Antibody Fv variants against a DUF4160 domain-containing protein

The starting design is an antibody Fv that sits across strands, loops and a helical face of a DUF4160 domain-containing protein from Pseudomonadota.

Target sequence: MPTVLRKYGLRFHFYGFDMGEPRHIHVAGHGGTAKIWLEPIELVEAKGFNAGDLKRIMEVVTDHHGQFVEAWDEFSKSVS

Starting design: VH: EVQLVQSGAEVKKPGSSVKVSCKASGGTFSDYGISWVRQAPGQGLEWMGGIMPRFDMTNYAQKFQGRVTITADESTSTAYMELSSLRSEDTAVYYCARTHPFNLGFIESWGQGTLVTVSS VL: NFMLTQPHSVSESPGKTVTISCTRSSGKAYLFPAYWYQQRPGSAPTTVIYRGNKRPSGVPDRFSGSIDSSSNSASLTISGLKTEDEADYYCQSYDVLLGITVFGGGTKLTVL

The two are predicted to dock like this:
């Protein structure tokens, strides 16, 4: 379960079994979880987050978009 | 399939308020959001705001901040838009729209519209 | 916070192709794709393109959407124009950071 970034008490990560899906990032922290597509940027699923947490998460995903895409592609190669 | 049925046309005086209802049938109410969009005669579409019941979260367009209140009643599967301090410029058709549960901009279907006329 | 700019009107002959542009003032159009709505007089809008280039069931494949990153714009292209395509067309996009959505000013399509 590689962690790509830790910020604001949140962990941005992948699951190995997800690499057949479109590019996305998982978020865990503050008692919540979320799944966000990277292209386009779209919140797919969220649980346990308030509005402030979601705003912060989407800021991080937007600001670090290139890093997350590169990390996805790197990790996808390593598990195939 | 989710269908949206809005309350009927209203005639209002300047300075009053209007509350338009939008009843959803089909599906589970918390599985989608509701956006409100208005259209003045001969004008374009204008997003006013919306509600995502799953997050108990309401967002408003800056132009309407302070005048619009959007609420939902999950027990009746009904969303409401209340616009206060009405002016003649608020004469418009008001649409509710079903959206993706996490994005008020992903409009999937539209209500039939409610004409609100503000005249003295 | 951002604006979507559309031409006020476009016209073209039946059977031809028209393209309606929608330029986003800030944020990347390819990350926040446009939706396109058709509105005939007296009717509620209907979606003809969602998520930049996808068609809802029942929308003919002569309707297509595209994105041009260099001009930061989305486009609706209608090929094989029919007189029934005469309508107002609105683009719409969103900003997930602000939790808002914005419509373009609309484009009146005339089929001559």
């Amino acid at each position: 379960m590689p962690t790509v970034l830790r910020k604001y008490g949140l962990r941005f990560h992948f699951y190995g079994f997800d690499m057949g899906e479109p590019r996305h990032i998982h978020v865990a922290g503050h008692g919540g979880t979320a799944k966000i597509w990277l292209e386009p940027i779209e919140l797919v699923e969220a649980k346990g987050f308030n509005a402030g947490d979601l705003k912060r998460i989407m800021e991080v995903v937007t600001d670090h978009h290139g890093q997350f895409v590169e990390a996805w592609d790197e990790f996808s190669k390593s598990v195939s | 399939e989710v269908q949206l049925v809005q309350s009927g046309a209203e005639v209002k005086k300047p300075g009053s308020s209007v509350k338009v209802s939008c009843k959803a049938s089909g599906g589970t109410f918390s599985d989608y959001g509701i956006s409100w969009v208005r259209q003045a005669p001969g004008q374009g579409l204008e997003w006013m705001g919306g509600i995502m019941p799953r997050f108990d979260m309401t967002n408003y367009a800056q132009k309407f901040q302070g005048r619009v209140t959007i609420t939902a009643d999950e027990s009746t599967s009904t969303a409401y838009m209340e616009l206060s301090s009405l002016r003649s410029e608020d004469t418009a058709v008001y649409y509710c729209a079903r959206t993706h549960p996490f994005n008020l901009g992903f409009i999937e279907s539209w209500g039939q519209g409610t004409l609100v006329t503000v005249s003295s | 916070n951002f604006m979507l700019t559309q031409p006020h009107s476009v016209s073209e002959s039946p059977g031809k192709t028209v393209t309606i542009s929608c330029t986003r003032s800030s944020g990347k159009a390819y990350l926040f794709p446009a939706y396109w709505y058709q509105q005939r007089p007296g009717s509620a809008p209907t979606t003809v393109i969602y998520r930049g280039n996808k068609r809802p069931s029942g929308v003919p494949d002569r309707f297509s959407g595209s994105i041009d990153s260099s001009s930061n714009s989305a486009s609706l292209t209608i090929s094989g124009l029919k007189t029934e395509d005469e309508a107002d067309y609105y683009c719409q996009s969103y900003d997930v950071l602000l939790g808002i959505t914005v419509f373009g000013g609309g484009t009146k399509l005339t089929v001559l």

All structures and effects here come from computational prediction, and none has been confirmed by experiment. Binder residues are marked VH or VL and numbered sequentially along each chain; unmarked residues are the target's.

On the strands, VH F102 lies along L43, V44 and E45, while E42 meets VH F106 and forms a salt bridge with VL R51. VH F55 spans A46 and L54, and VH M57 rests on A51. At the target's loop, VL P33 meets P40, and VL L31 makes a backbone hydrogen bond with I41. VL V96 and VL L97 lean on helical M58.

Each design edits the parent, the best design so far, and only an improvement replaces it.

1. What does VH F102I do, replacing the ring that lies along L43, V44 and E45? Predicted affinity falls. The isoleucine cannot be placed reliably, so the contacts offer no explanation.

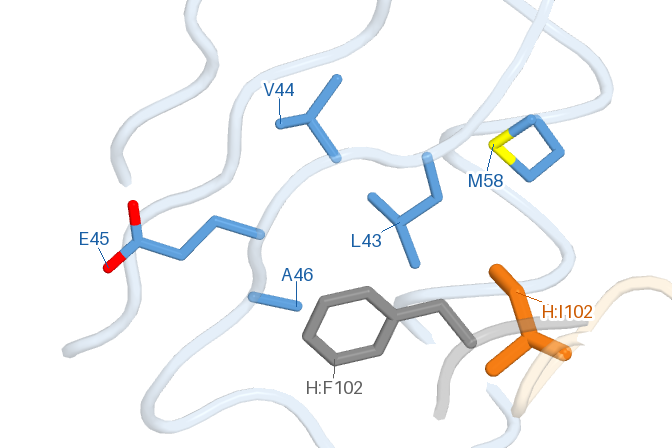
VH F102I beside L43, V44 and E45, with the old side chain gray, the new one orange and target residues blue. The close-ups each come from a single predicted structure, whose polar contacts are dashed; the text counts only contacts that most of the models share.

2. How does VH H100F fare, where the histidine only grazes E42 and L43? Predicted binding is about the same. Phenylalanine just brushes E42, so probably neither ring contributes much.

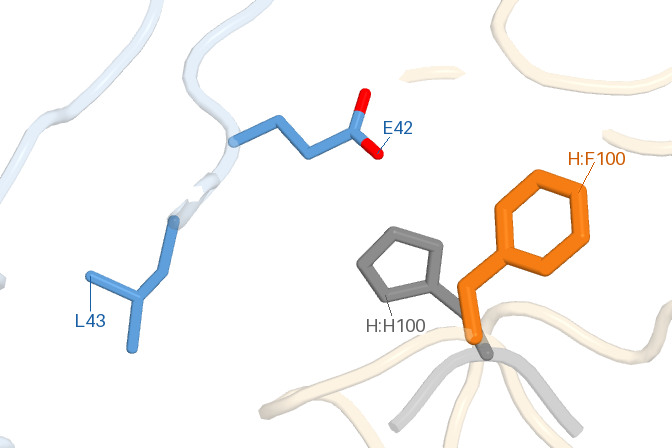
VH H100F near E42 and L43.

3. VL L97 rests against M58 and E59, so what follows from VL L97N? Predicted binding is weaker. The asparagine's position is uncertain, but a short polar amide plausibly covers methionine less well than leucine does.

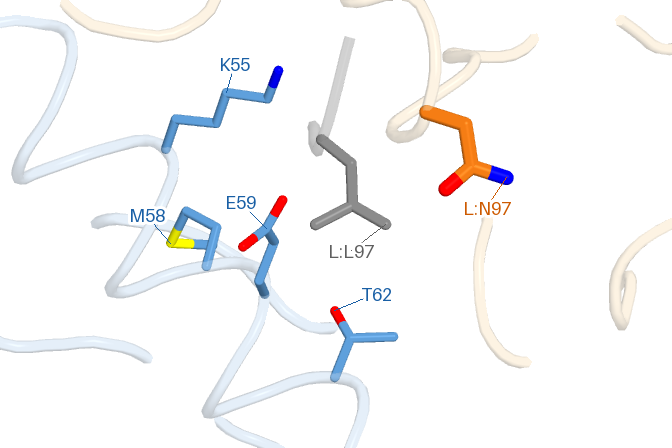
VL L97N, overlaid on the parent's pose, with M58, E59 and T62.

4. What if VH F102Y adds a hydroxyl to the ring on L43, V44 and E45? Predicted affinity holds about level. The hydroxyl seems tolerated, though the model is too uncertain to show what it touches.

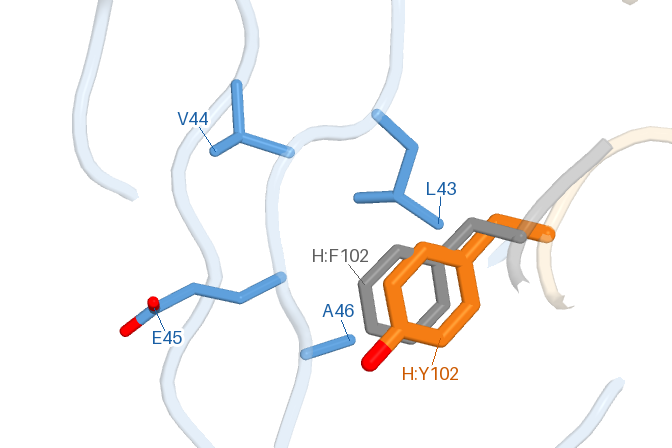
VH F102Y alongside L43, V44, E45 and A46.

5. What comes of VH M57V/VL R51Y, which replaces both the methionine on A51 and the arginine paired with E42? Predicted binding hardly changes. Valine only skims A51, tyrosine lies against P40 and E42, and VH F102 gains A46. The salt bridge appears replaceable in this combination, although losses and gains may be cancelling.

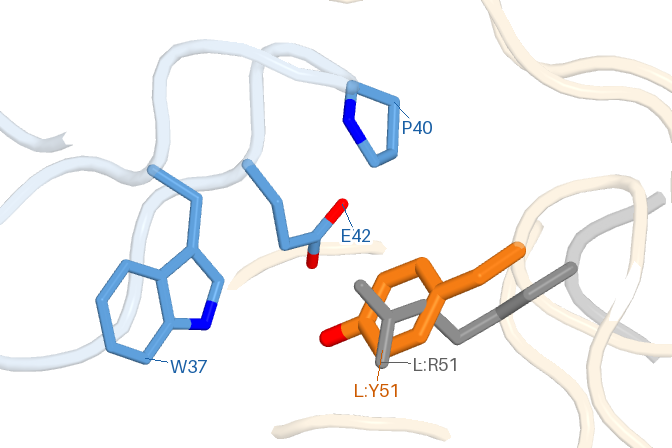
VL R51Y with W37, P40 and E42.

6. VL L31 touches I41 and H65 and bonds to the I41 backbone; how does VL L31W compare? Predicted affinity falls, leaving the starting design as the parent. No dependable placement emerges, but tryptophan may be too bulky for this spot.

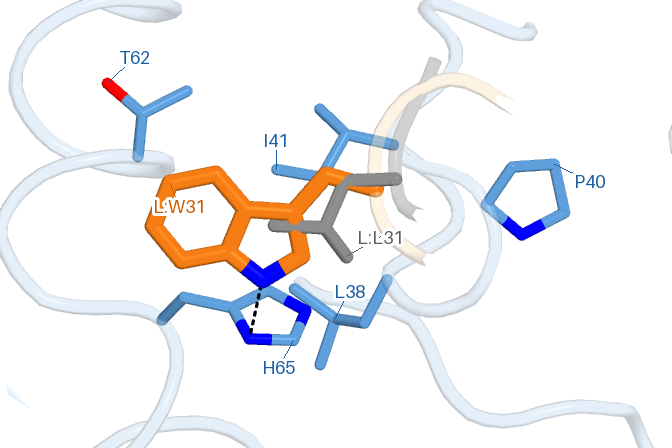
VL L31W among L38, P40, I41 and H65.

7. What happens with VL G99F, where glycine has no consistent contact with the target? Predicted affinity rises sharply, and this design becomes the parent. The new ring settles on L54 and K55, while VH F102 gains A46 and VL F32 gains I41. Phenylalanine probably fills vacant space against the helix, covering leucine and the hydrocarbon stretch of lysine.

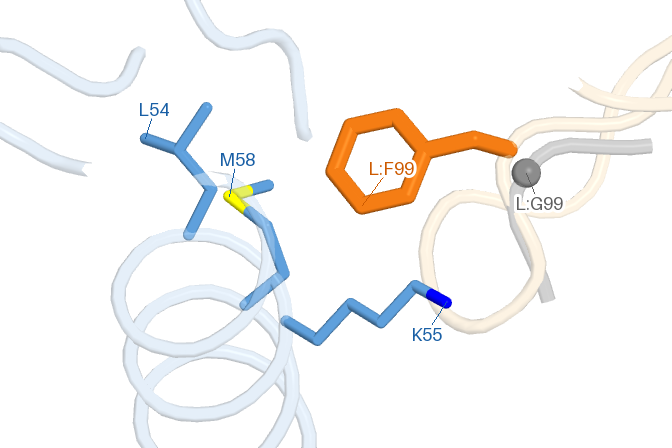
VL G99F facing L54, K55 and M58.

8. How does VH F102K do, putting a charged chain in place of the ring that now spans L43 through A46? Predicted binding is weaker. Lysine hydrogen-bonds to the V44 backbone and touches V44 and E45, but loses L43 and A46. The new bond apparently does not repay the lost nonpolar contact.

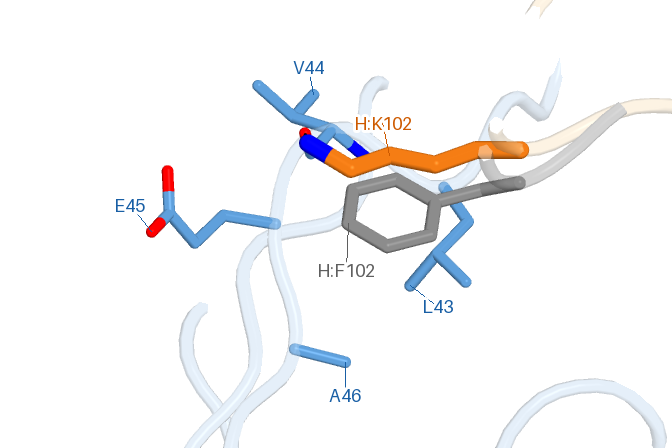
VH F102K beside L43, V44, E45 and A46.

9. What is the effect of VL F99Q, exchanging the ring on L54 and K55 for an amide? Predicted affinity falls. Glutamine scarcely reaches either residue, although VH F106 picks up E42. This supports the idea that the site rewards hydrophobic bulk.

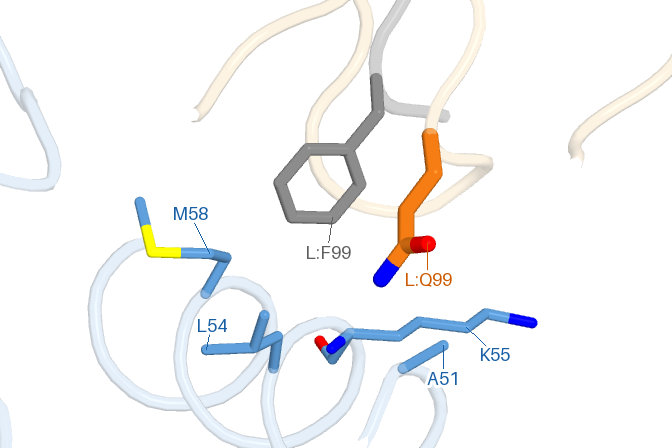
VL F99Q near A51, L54, K55 and M58.

10. In this parent VL L97 contacts only E59, so what does its isomer do in VL L97I? Predicted binding is stronger, and the edit is carried forward. Isoleucine meets M58, E59 and T62, and VL F99 extends to L43. Branching nearer the backbone may fit this stretch of helix more closely.

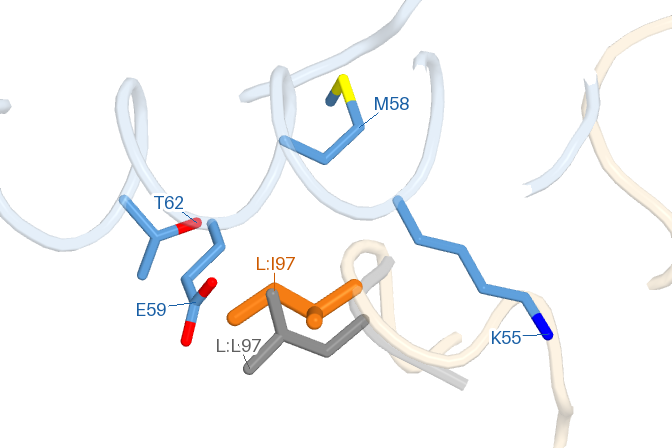
VL L97I against M58, E59 and T62.

11. What about VL L31M, with the leucine now touching E39, I41 and H65? Predicted affinity falls. Methionine keeps the backbone bond and the contacts with I41 and H65, but loses E39. Its flexible, unbranched chain may fill the space less snugly.

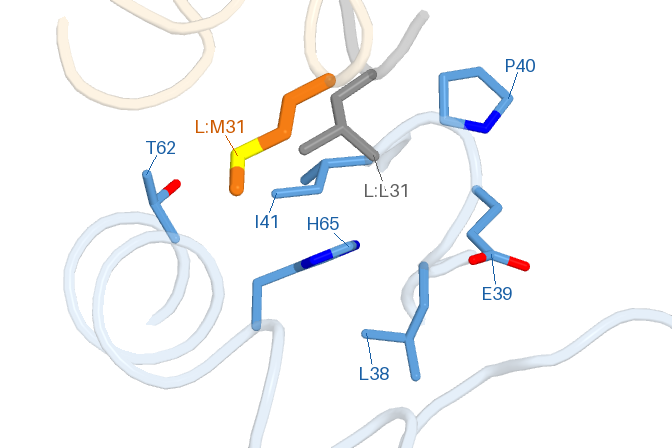
VL L31M with E39, I41 and H65.

12. How does a polar replacement, VL L31N, compare with the same leucine on E39, I41 and H65? Predicted binding is weaker. Asparagine retains I41 and the backbone bond while giving up E39 and H65. Since that bond survives, the loss likely lies in side-chain fit.

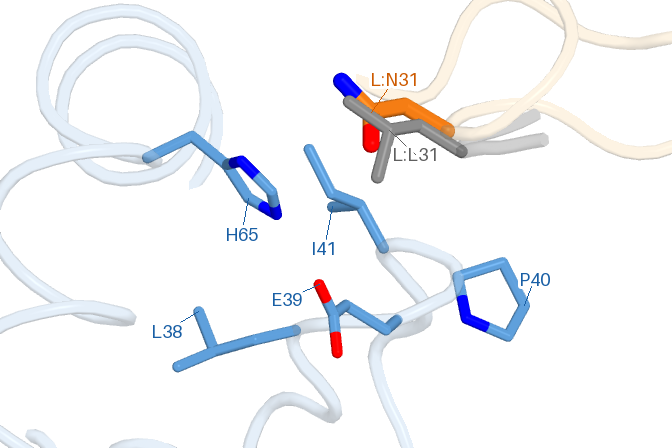
VL L31N with E39, P40, I41 and H65.

13. What results from VL I97L/T101V, which changes the isoleucine on M58, E59 and T62 and a threonine with no regular target contact? Predicted affinity is about unchanged, and the parent stays. Leucine misses T62, VL V96 loses I41, VL F99 loses L43, and the new valine stays off the target. These contacts do not explain the tie; the valine might compensate indirectly, but it is not tested alone.

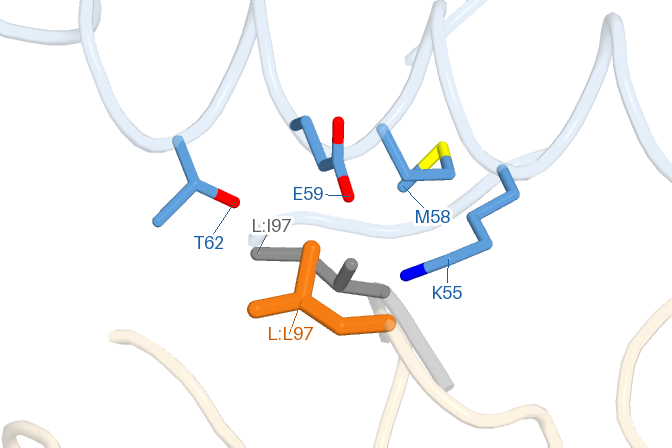
VL I97L beside M58, E59 and T62.

14. VL V96 sits against I41 and M58; what does VL V96Q bring? Predicted affinity falls. Glutamine keeps M58 but not I41, and VL I97 also loses M58. A longer polar chain probably disrupts this compact hydrophobic cluster.

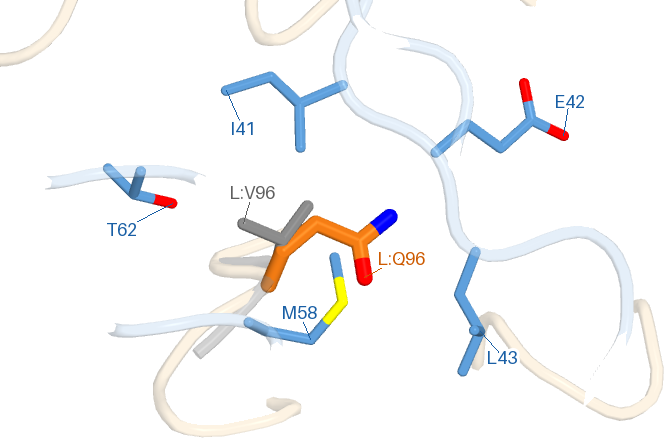
VL V96Q near I41, L43 and M58.

15. What if VL I97F puts a ring where isoleucine meets M58, E59 and T62? Predicted binding is much weaker. Phenylalanine touches only E59, and VL F99 loses L43. The ring seems too large to lie close to the helix here and may displace its own loop.

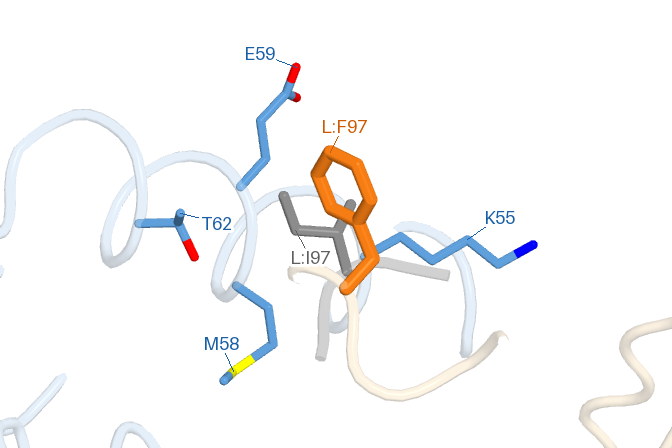
VL I97F facing K55, M58, E59 and T62.

16. How does VH F55V/VL L98R fare, replacing a ring on A46 and L54 and a leucine that grazes K55? Predicted affinity rises, and both edits pass into the parent. Valine keeps only L54, and arginine likewise just grazes K55. The contacts do not account for the gain, and neither edit can be credited alone.

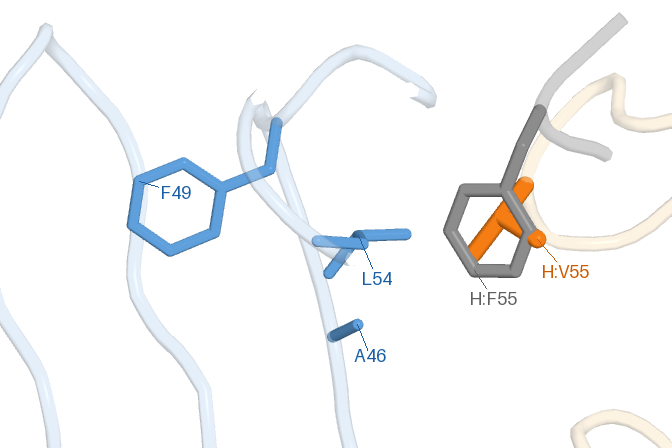
VH F55V with A46, F49 and L54.

17. What does VH F102V do in place of the ring covering L43 through A46? Predicted binding stays about the same, so the parent is kept. Valine holds L43 and V44, VH H100 gains V44, and VH N103 hydrogen-bonds to E42, while VL F99 loses L43. Neighbors may make up for the smaller side chain. Isoleucine's poorer result comes from a different parent, so the two are not directly comparable.

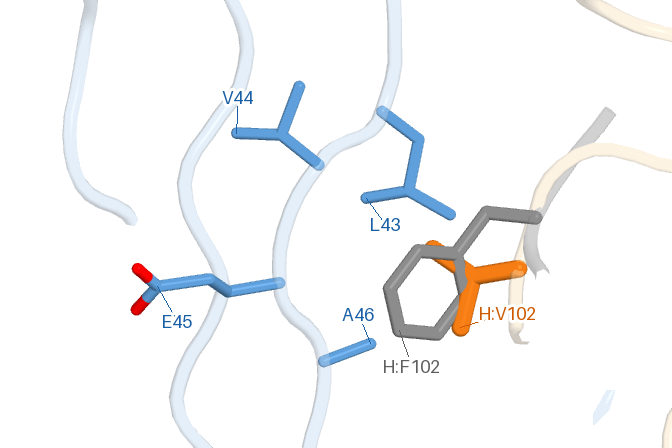
VH F102V alongside L43, V44, E45 and A46.

Design 16 ranks best overall, carrying VH F55V and VL L97I/L98R/G99F. Its interface is confidently modelled, and its predicted binding is far stronger than the starting design's.

Its sequence: VH: EVQLVQSGAEVKKPGSSVKVSCKASGGTFSDYGISWVRQAPGQGLEWMGGIMPRVDMTNYAQKFQGRVTITADESTSTAYMELSSLRSEDTAVYYCARTHPFNLGFIESWGQGTLVTVSS VL: NFMLTQPHSVSESPGKTVTISCTRSSGKAYLFPAYWYQQRPGSAPTTVIYRGNKRPSGVPDRFSGSIDSSSNSASLTISGLKTEDEADYYCQSYDVIRFITVFGGGTKLTVL

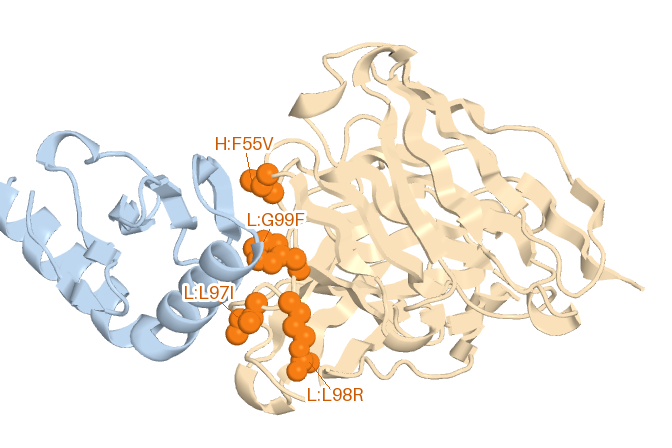
The whole final complex, with the target pale blue, the binder pale orange and side chains that differ from the start as orange spheres.

The predictions favor closely fitted hydrophobic side chains over the target's I41, L43, L54 and M58. That means phenylalanine at VL 99, a branched aliphatic residue at VL 97, preferably isoleucine, and a compact valine at VL 96. At VL 31 they favor leucine, which combines side-chain fit with a backbone bond to I41. VH 102 covers the strand well as phenylalanine, with tyrosine and valine each tolerated in the parent tested. VH V55 and VL R98 are favored as a pair, while the salt bridge from VL R51 to E42 may be dispensable.

The predictions argue against polar amides at VL 31, 96, 97 and 99, large rings at VL 31 and 97, and methionine at VL 31. At VH 102, they disfavor lysine and, at least in the starting design, isoleucine.